# A nanobody against ribonuclease VapC

A tryptophan, set in a loop between a helix and a strand, is the landmark of this site on ribonuclease VapC. Around it lie other hydrophobic side chains, several carboxylates and stretches of accessible backbone.

Target sequence: MLVFDTTFLLDYLDGVDATADYLAANEAKPFHAVSLSLFEVYRGAAQAGGSDQLETAADGLAWLDALPLTEPAAREAALIEASLLDDGACVNLGDTLIAGVCRHHDARIVTRDDHFDRVPGLDVETY

Starting nanobody: EVQLLESGGGEVQPGGSLRLSCAASGFTIGKYILSWYRQAPGKQREWVSVILPIGLTSYAESVKGRFTISRDNAKNTLYLQMSSLRAEDTAVYYCAKRGGSSDDDELHYWGQGTLVTVKP

That tryptophan, Trp63, meets the nanobody's Ile33 and Pro53. From CDR2, Leu52, Ile54 and Leu56 cover a target patch formed by Tyr12, Gly15, Ala20 and Leu23. From CDR3, Arg98 and Leu107 engage the target segment between Glu27 and Phe31, while Lys31 of CDR1 forms a salt bridge with target Asp59.

Every structure and every change in binding described here is computed, not measured. Each step makes one or more replacements in the working design, the best so far, and is judged against it.

## Step 1: G100R

Consider G100R, which is predicted to improve binding greatly. Gly100 of CDR3 only grazes the target. Arginine lies against target Trp63, hydrogen-bonds to the backbone of Ala62 and Leu64, and forms a salt bridge with Asp65, so both its length and its charge appear useful. The binder's Ser101 and Ser102 also gain hydrogen bonds to Asp65, and its Ser58 gains one to target Asp21, although its Val50 leaves target Ala24. The replacement is kept.

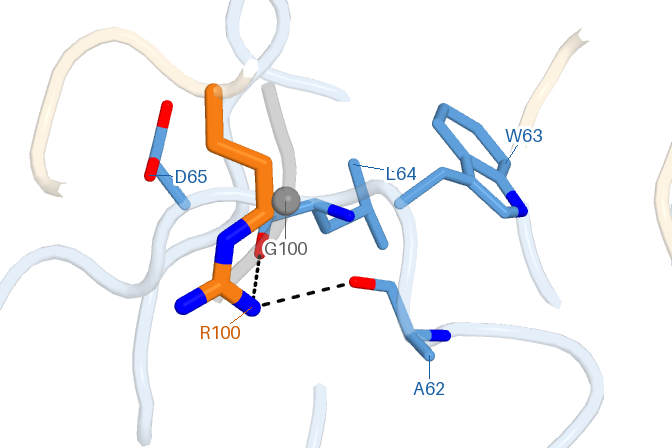
G100R beside target Ala62, Trp63, Leu64 and Asp65, with the old side chain in gray, the new in orange and target residues in blue. Dashes in these pictures mark polar contacts in a single prediction; the description keeps to bonds found in a majority of the models.

## Step 2: L52F+L56T+S101I

L52F+L56T+S101I seems to enhance predicted affinity. In CDR2, Phe52 brings an aromatic ring to the same target residues that leucine covers, Tyr12, Ala20 and Leu23, while Thr56 keeps target Gly15 but gives up Ala20. In CDR3, Ile101 trades serine's hydrogen bonds to target His32 and Asp65 for contact with Pro30, preserving the backbone bond to Asp65. The gain cannot be assigned to any one replacement, and all three join the working design.

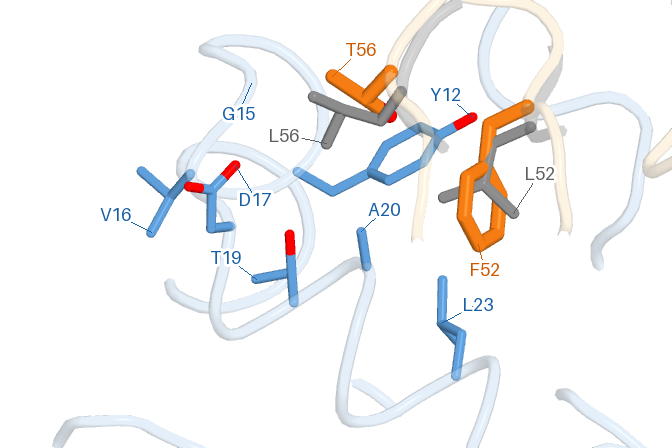
L52F and L56T near target Tyr12, Gly15, Ala20 and Leu23.

## Step 3: R98Y

The computed outcome of R98Y is a greatly destabilized complex. Arg98 of CDR3 hydrogen-bonds to the backbone of target Glu27 and Lys29 and rests on Phe31. With tyrosine, no reliable binding arrangement emerges, plausibly because a rigid ring with one hydroxyl cannot reproduce those bonds. Arginine stays.

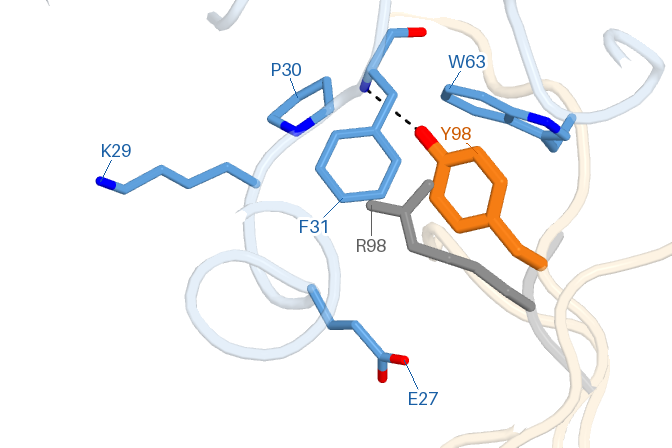
R98Y with target Glu27, Lys29, Pro30, Phe31 and Trp63.

## Step 4: S58L+R98K+R100T

Consider S58L+R98K+R100T, which is expected to worsen binding sharply. Binder Lys98 keeps arginine's contacts, but Leu58 exchanges the hydrogen bond to target Asp21 for contact with Ala20, and Thr100 retains only target Trp63. Elsewhere the binder gains contact with target Ala62 and loses packing at Gly15, Ala24 and Gly60. The missing hydrogen bonds may contribute, though no single cause is isolated. The set is discarded.

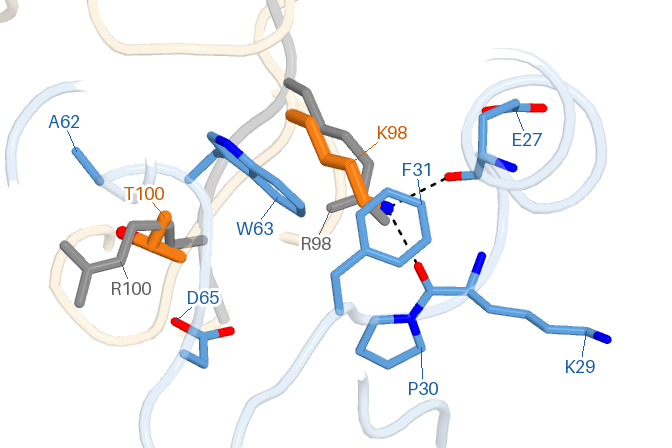
R98K and R100T among target Glu27, Lys29, Phe31, Trp63 and Asp65.

## Step 5: I54T+S58Y+G99Y

I54T+S58Y+G99Y appears to diminish modelled affinity severely. In the working design, Ile54 rests on target Tyr12 and Leu13, Ser58 bonds to target Asp21, and Gly99 has no lasting partner. The variant cannot be placed with confidence, so the effects of added polarity at 54 and added bulk at 58 and 99 remain unresolved. None is kept.

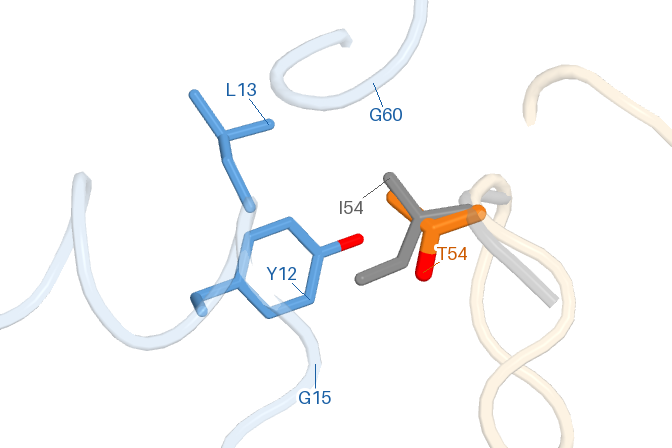
I54T, with the variant laid onto the earlier design's pose, near target Tyr12, Leu13, Gly15 and Gly60.

## Step 6: S58N

For S58N, the predicted outcome is a much less stable complex. Asparagine at this CDR2 position preserves the hydrogen bond to target Asp21 and adds contact with Ala24, while binder Thr56 slips off target Gly15. These modest changes do not explain so large a loss. Serine remains.

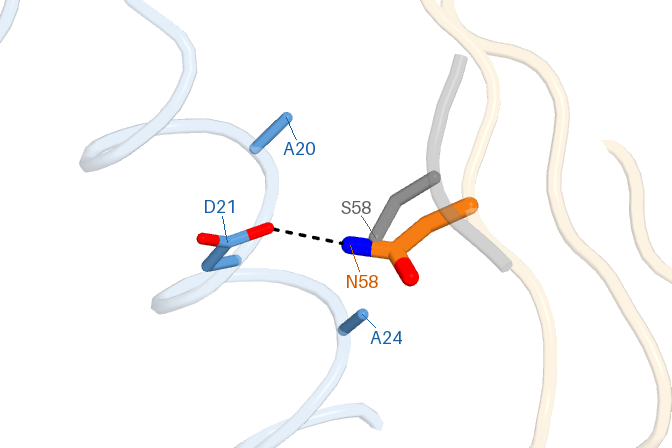
S58N beside target Ala20, Asp21 and Ala24.

## Step 7: L34M+R100K+I101S

Consider L34M+R100K+I101S, which tends to leave predicted binding alone. Position 34 of CDR1 makes no persistent target contact in either form. Binder Lys100 keeps target Trp63 but loses Asp65 and the bond to the Leu64 backbone, and binder Ser101 leaves target Pro30 and only brushes Asp65. A long, positive side chain at 100 may matter more than its exact contacts. The working design is unchanged.

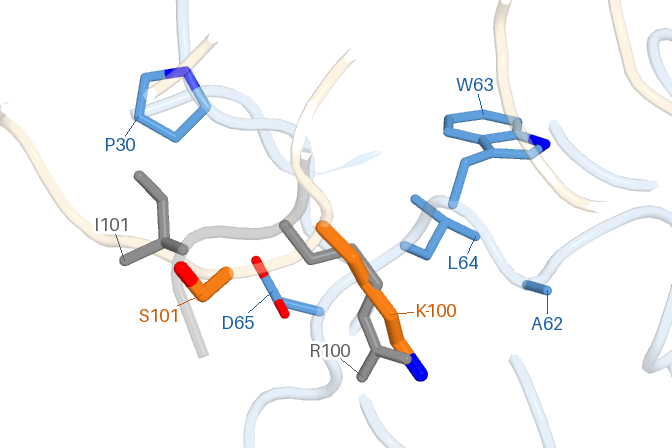
R100K and I101S with target Pro30, Trp63, Leu64 and Asp65.

## Step 8: R100M+I101V+L107W

R100M+I101V+L107W seems to reduce computed affinity greatly. All three lie in CDR3, where Val101 behaves like isoleucine. Met100 still touches target Trp63 and Asp65 but has neither a charge nor the bond to Leu64. Trp107 meets target Pro30 in place of leucine's partners, Ala28 and Lys29. The lost charge or the bulky ring could be responsible, and the set is dropped.

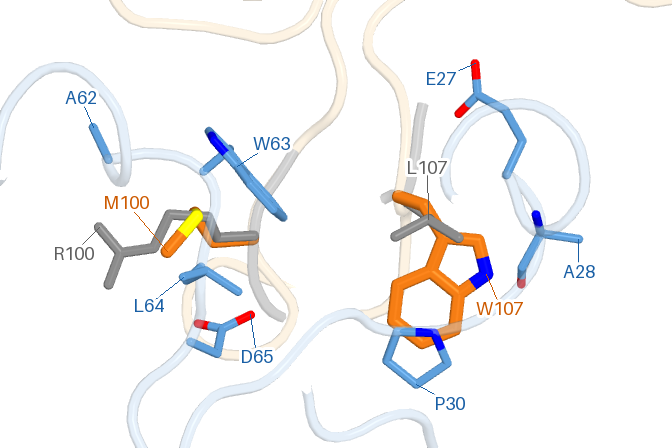
R100M and L107W near target Ala28, Pro30, Trp63 and Asp65.

## Step 9: T57W

The modelled outcome of T57W is a complex of about the same stability. Threonine and tryptophan alike only skim target Ala20, which suggests that this CDR2 side chain points away from the interface. The replacement is not carried forward.

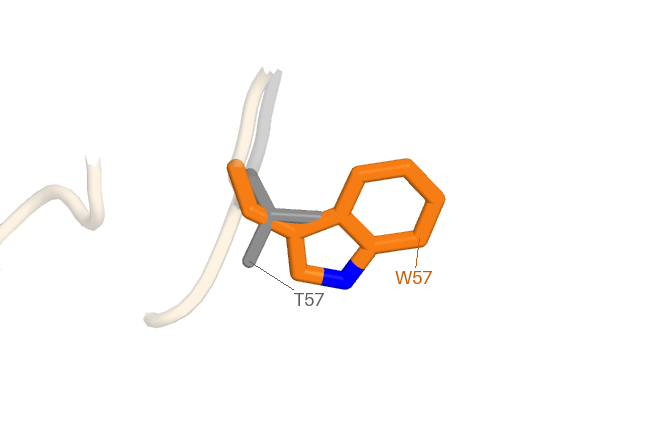
T57W, with no target residue close enough to be drawn.

## Step 10: P53V

Consider P53V, which is predicted to make binding far worse. Pro53 of CDR2 sits against target Gly60 and Trp63, whereas valine makes only glancing contacts with these and with Tyr12 and Asp59. The salt bridge from binder Lys31 to target Asp59 also disappears. Proline's ring probably holds the loop in a shape that fits here, and it is retained.

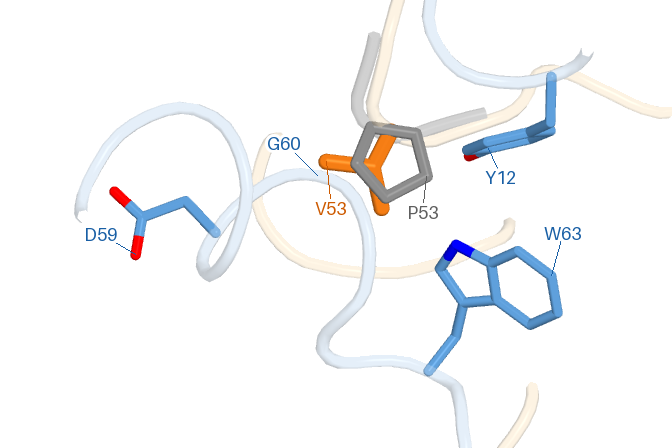
P53V among target Tyr12, Asp59, Gly60 and Trp63.

## Step 11: T56S

T56S seems to leave predicted affinity intact. Without threonine's methyl group, this CDR2 residue goes from resting on target Gly15 to faint contact with Gly15 and Ala20. That packing apparently contributes little. The working design keeps threonine.

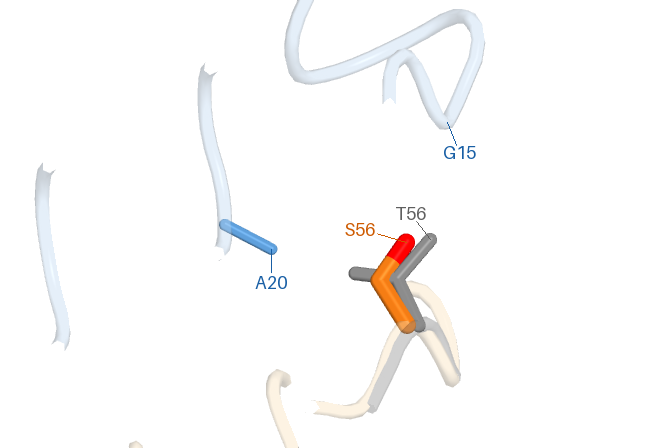
T56S beside target Gly15 and Ala20.

## Step 12: R100N

The expected outcome of R100N is a less stable complex. Asparagine still meets target Trp63 and bonds to the backbone at Ala62 instead of Leu64, but it loses Asp65. Since the variant with lysine holds its ground without either backbone bond, the loss of charge or length is the likelier cause. Arginine stays.

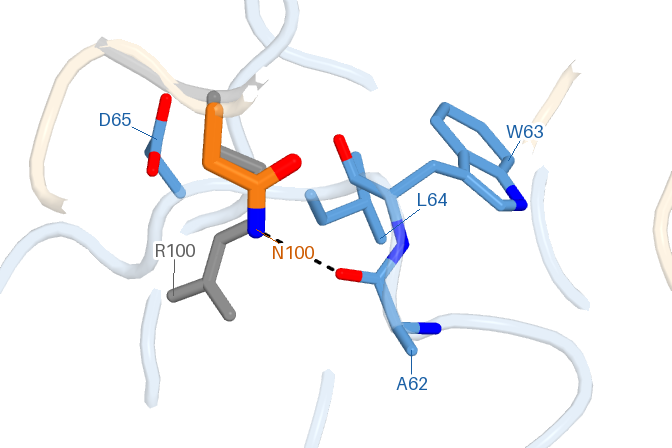
R100N with target Ala62, Trp63, Leu64 and Asp65.

## Step 13: S58H+R98I+I101A

S58H+R98I+I101A appears to lower computed affinity steeply. It removes the side chains that bond to target Asp21, bridge the backbone of Glu27 and Lys29, and cover Pro30. No dependable model of the complex results. Isoleucine's side chain cannot donate hydrogen bonds, which makes binder position 98 a suspect, but the other replacements may contribute. All are set aside.

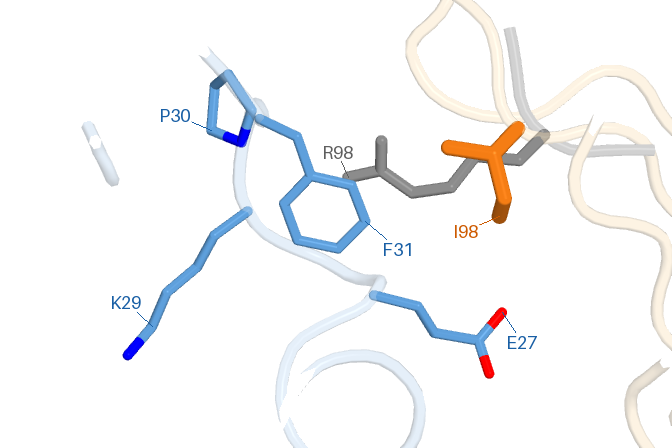
R98I near target Glu27, Lys29, Pro30 and Phe31.

## Step 14: I54A

Consider I54A, which greatly weakens modelled binding. Ile54 of CDR2 spans target Tyr12 and Leu13. Alanine keeps Tyr12, even adding a backbone hydrogen bond to it, but no longer reaches Leu13. The new bond apparently cannot make up for the lost hydrophobic cover, and isoleucine remains.

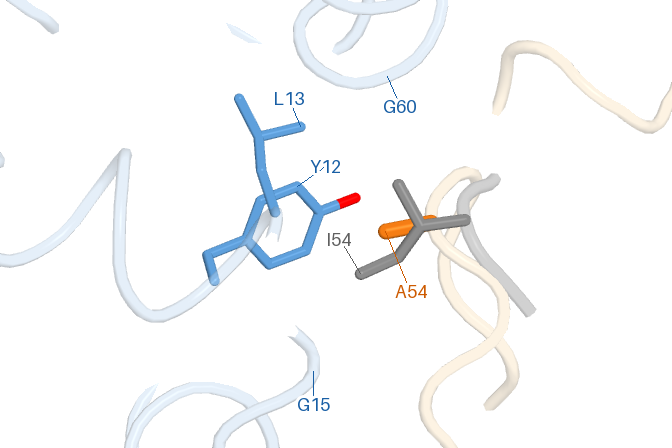
I54A beside target Tyr12, Leu13, Gly15 and Gly60.

## Step 15: K31G+I54P+T56L

K31G+I54P+T56L seems to diminish predicted affinity greatly. Binder Gly31 forfeits the salt bridge to target Asp59, and binder Pro54, like alanine, touches target Tyr12 but misses Leu13. Binder Leu56 broadens its contact from target Gly15 to Tyr12 and Ala20 as well. Either loss could outweigh that extra packing. The set is not adopted.

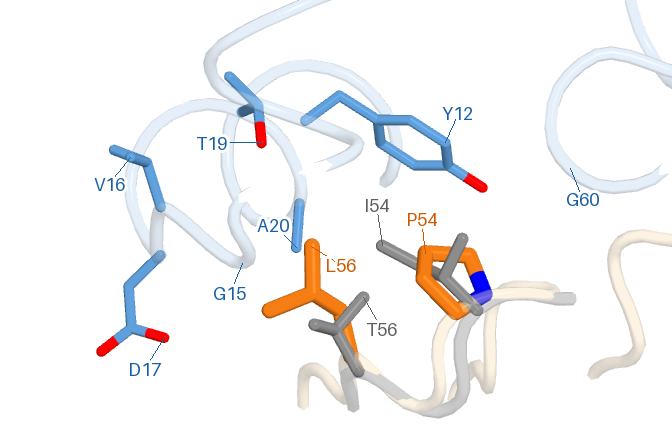
T56L and I54P near target Tyr12, Gly15, Ala20 and Gly60.

## Step 16: I33P+I101S+L107Y

For I33P+I101S+L107Y, the computed outcome is strong destabilization. Pro33 in CDR1 keeps target Trp63 but loses Phe31. In CDR3, both new residues preserve the old contacts, with Ser101 adding a bond to the backbone of target Phe31 and Tyr107 adding target Pro30. Meanwhile, binder Pro53 and Arg100 leave target Gly60 and Trp63, respectively. Looser packing around the target's aromatic rings may be the cause, though no replacement can be singled out. None is kept.

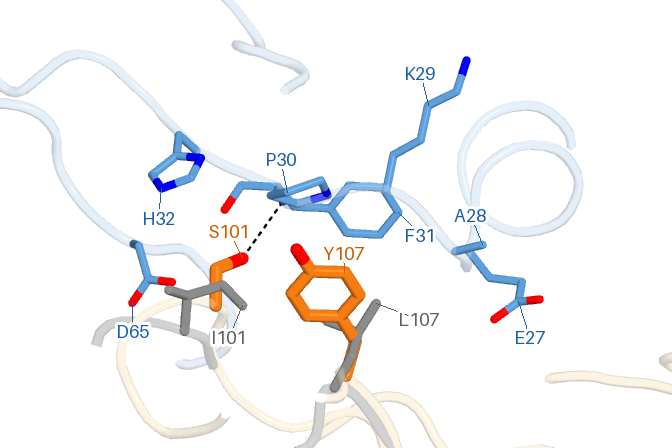
L107Y and I101S with target Ala28, Lys29, Pro30, Phe31 and Asp65.

## Step 17: G99N

Consider G99N, which is expected to improve binding. Neither glycine nor asparagine at this CDR3 position holds a contact with the target. The neighbouring Arg100 gains packing against target Leu64, while binder His108 loses its hydrogen bond and packing with target Glu27. The contacts give no clear explanation, though asparagine may favor a useful loop shape. It enters the working design.

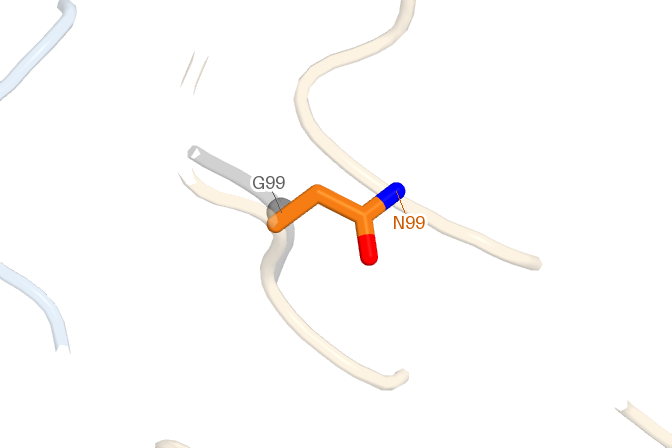
G99N, with no target residue near enough to be shown.

## Step 18: R98E

R98E seems to cut modelled affinity drastically. Arginine's bonds to the backbone of target Glu27 and Lys29, and its contact with Phe31, give way to a variant with no trustworthy placement. Glutamate cannot donate those bonds, and target Glu27 probably repels it. Arginine is retained.

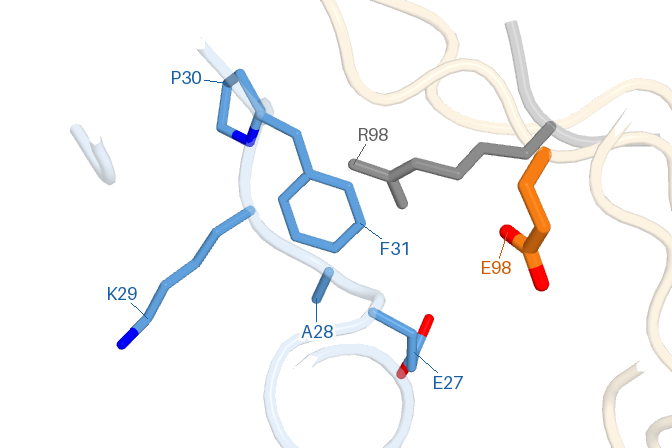
R98E, with the variant laid onto the earlier design's pose, beside target Glu27 through Phe31.

## What VapC asks of a binder

The best design carries L52F+L56T+G99N+G100R+S101I and is predicted to bind far better than the starting nanobody, through a confidently modelled interface.

Final sequence: EVQLLESGGGEVQPGGSLRLSCAASGFTIGKYILSWYRQAPGKQREWVSVIFPIGTTSYAESVKGRFTISRDNAKNTLYLQMSSLRAEDTAVYYCAKRNRISDDDELHYWGQGTLVTVKP

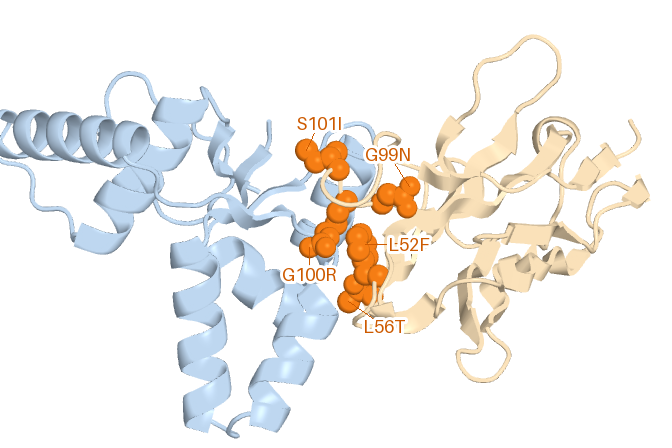
The whole final complex, with the target in pale blue, the binder in pale orange and side chains that differ from the start as orange spheres.

The predictions favor two long, positive side chains in CDR3. Arg98 bonds to the target backbone at Glu27 and Lys29, and Arg100 lies along target Trp63, Leu64 and Asp65. Lysine appears tolerable at 100, although it is seen only alongside other replacements. Binder Ile101 and Ser102 add hydrogen bonds to target Asp65, and asparagine is preferred to glycine at 99.

In CDR2, the predictions favor proline at 53 against target Trp63, a hydrophobic side chain at 54 that reaches both target Tyr12 and Leu13, and a small serine at 58 facing target Asp21. Binder Lys31, Ile33, Phe52 and Leu107 supply a salt bridge and further packing, though none is tested alone. Positions 56 and 57 allow some freedom.

The replacements to avoid, by these predictions, are tyrosine or glutamate at 98, a short neutral residue at 100, valine at 53, alanine at 54 and asparagine at 58.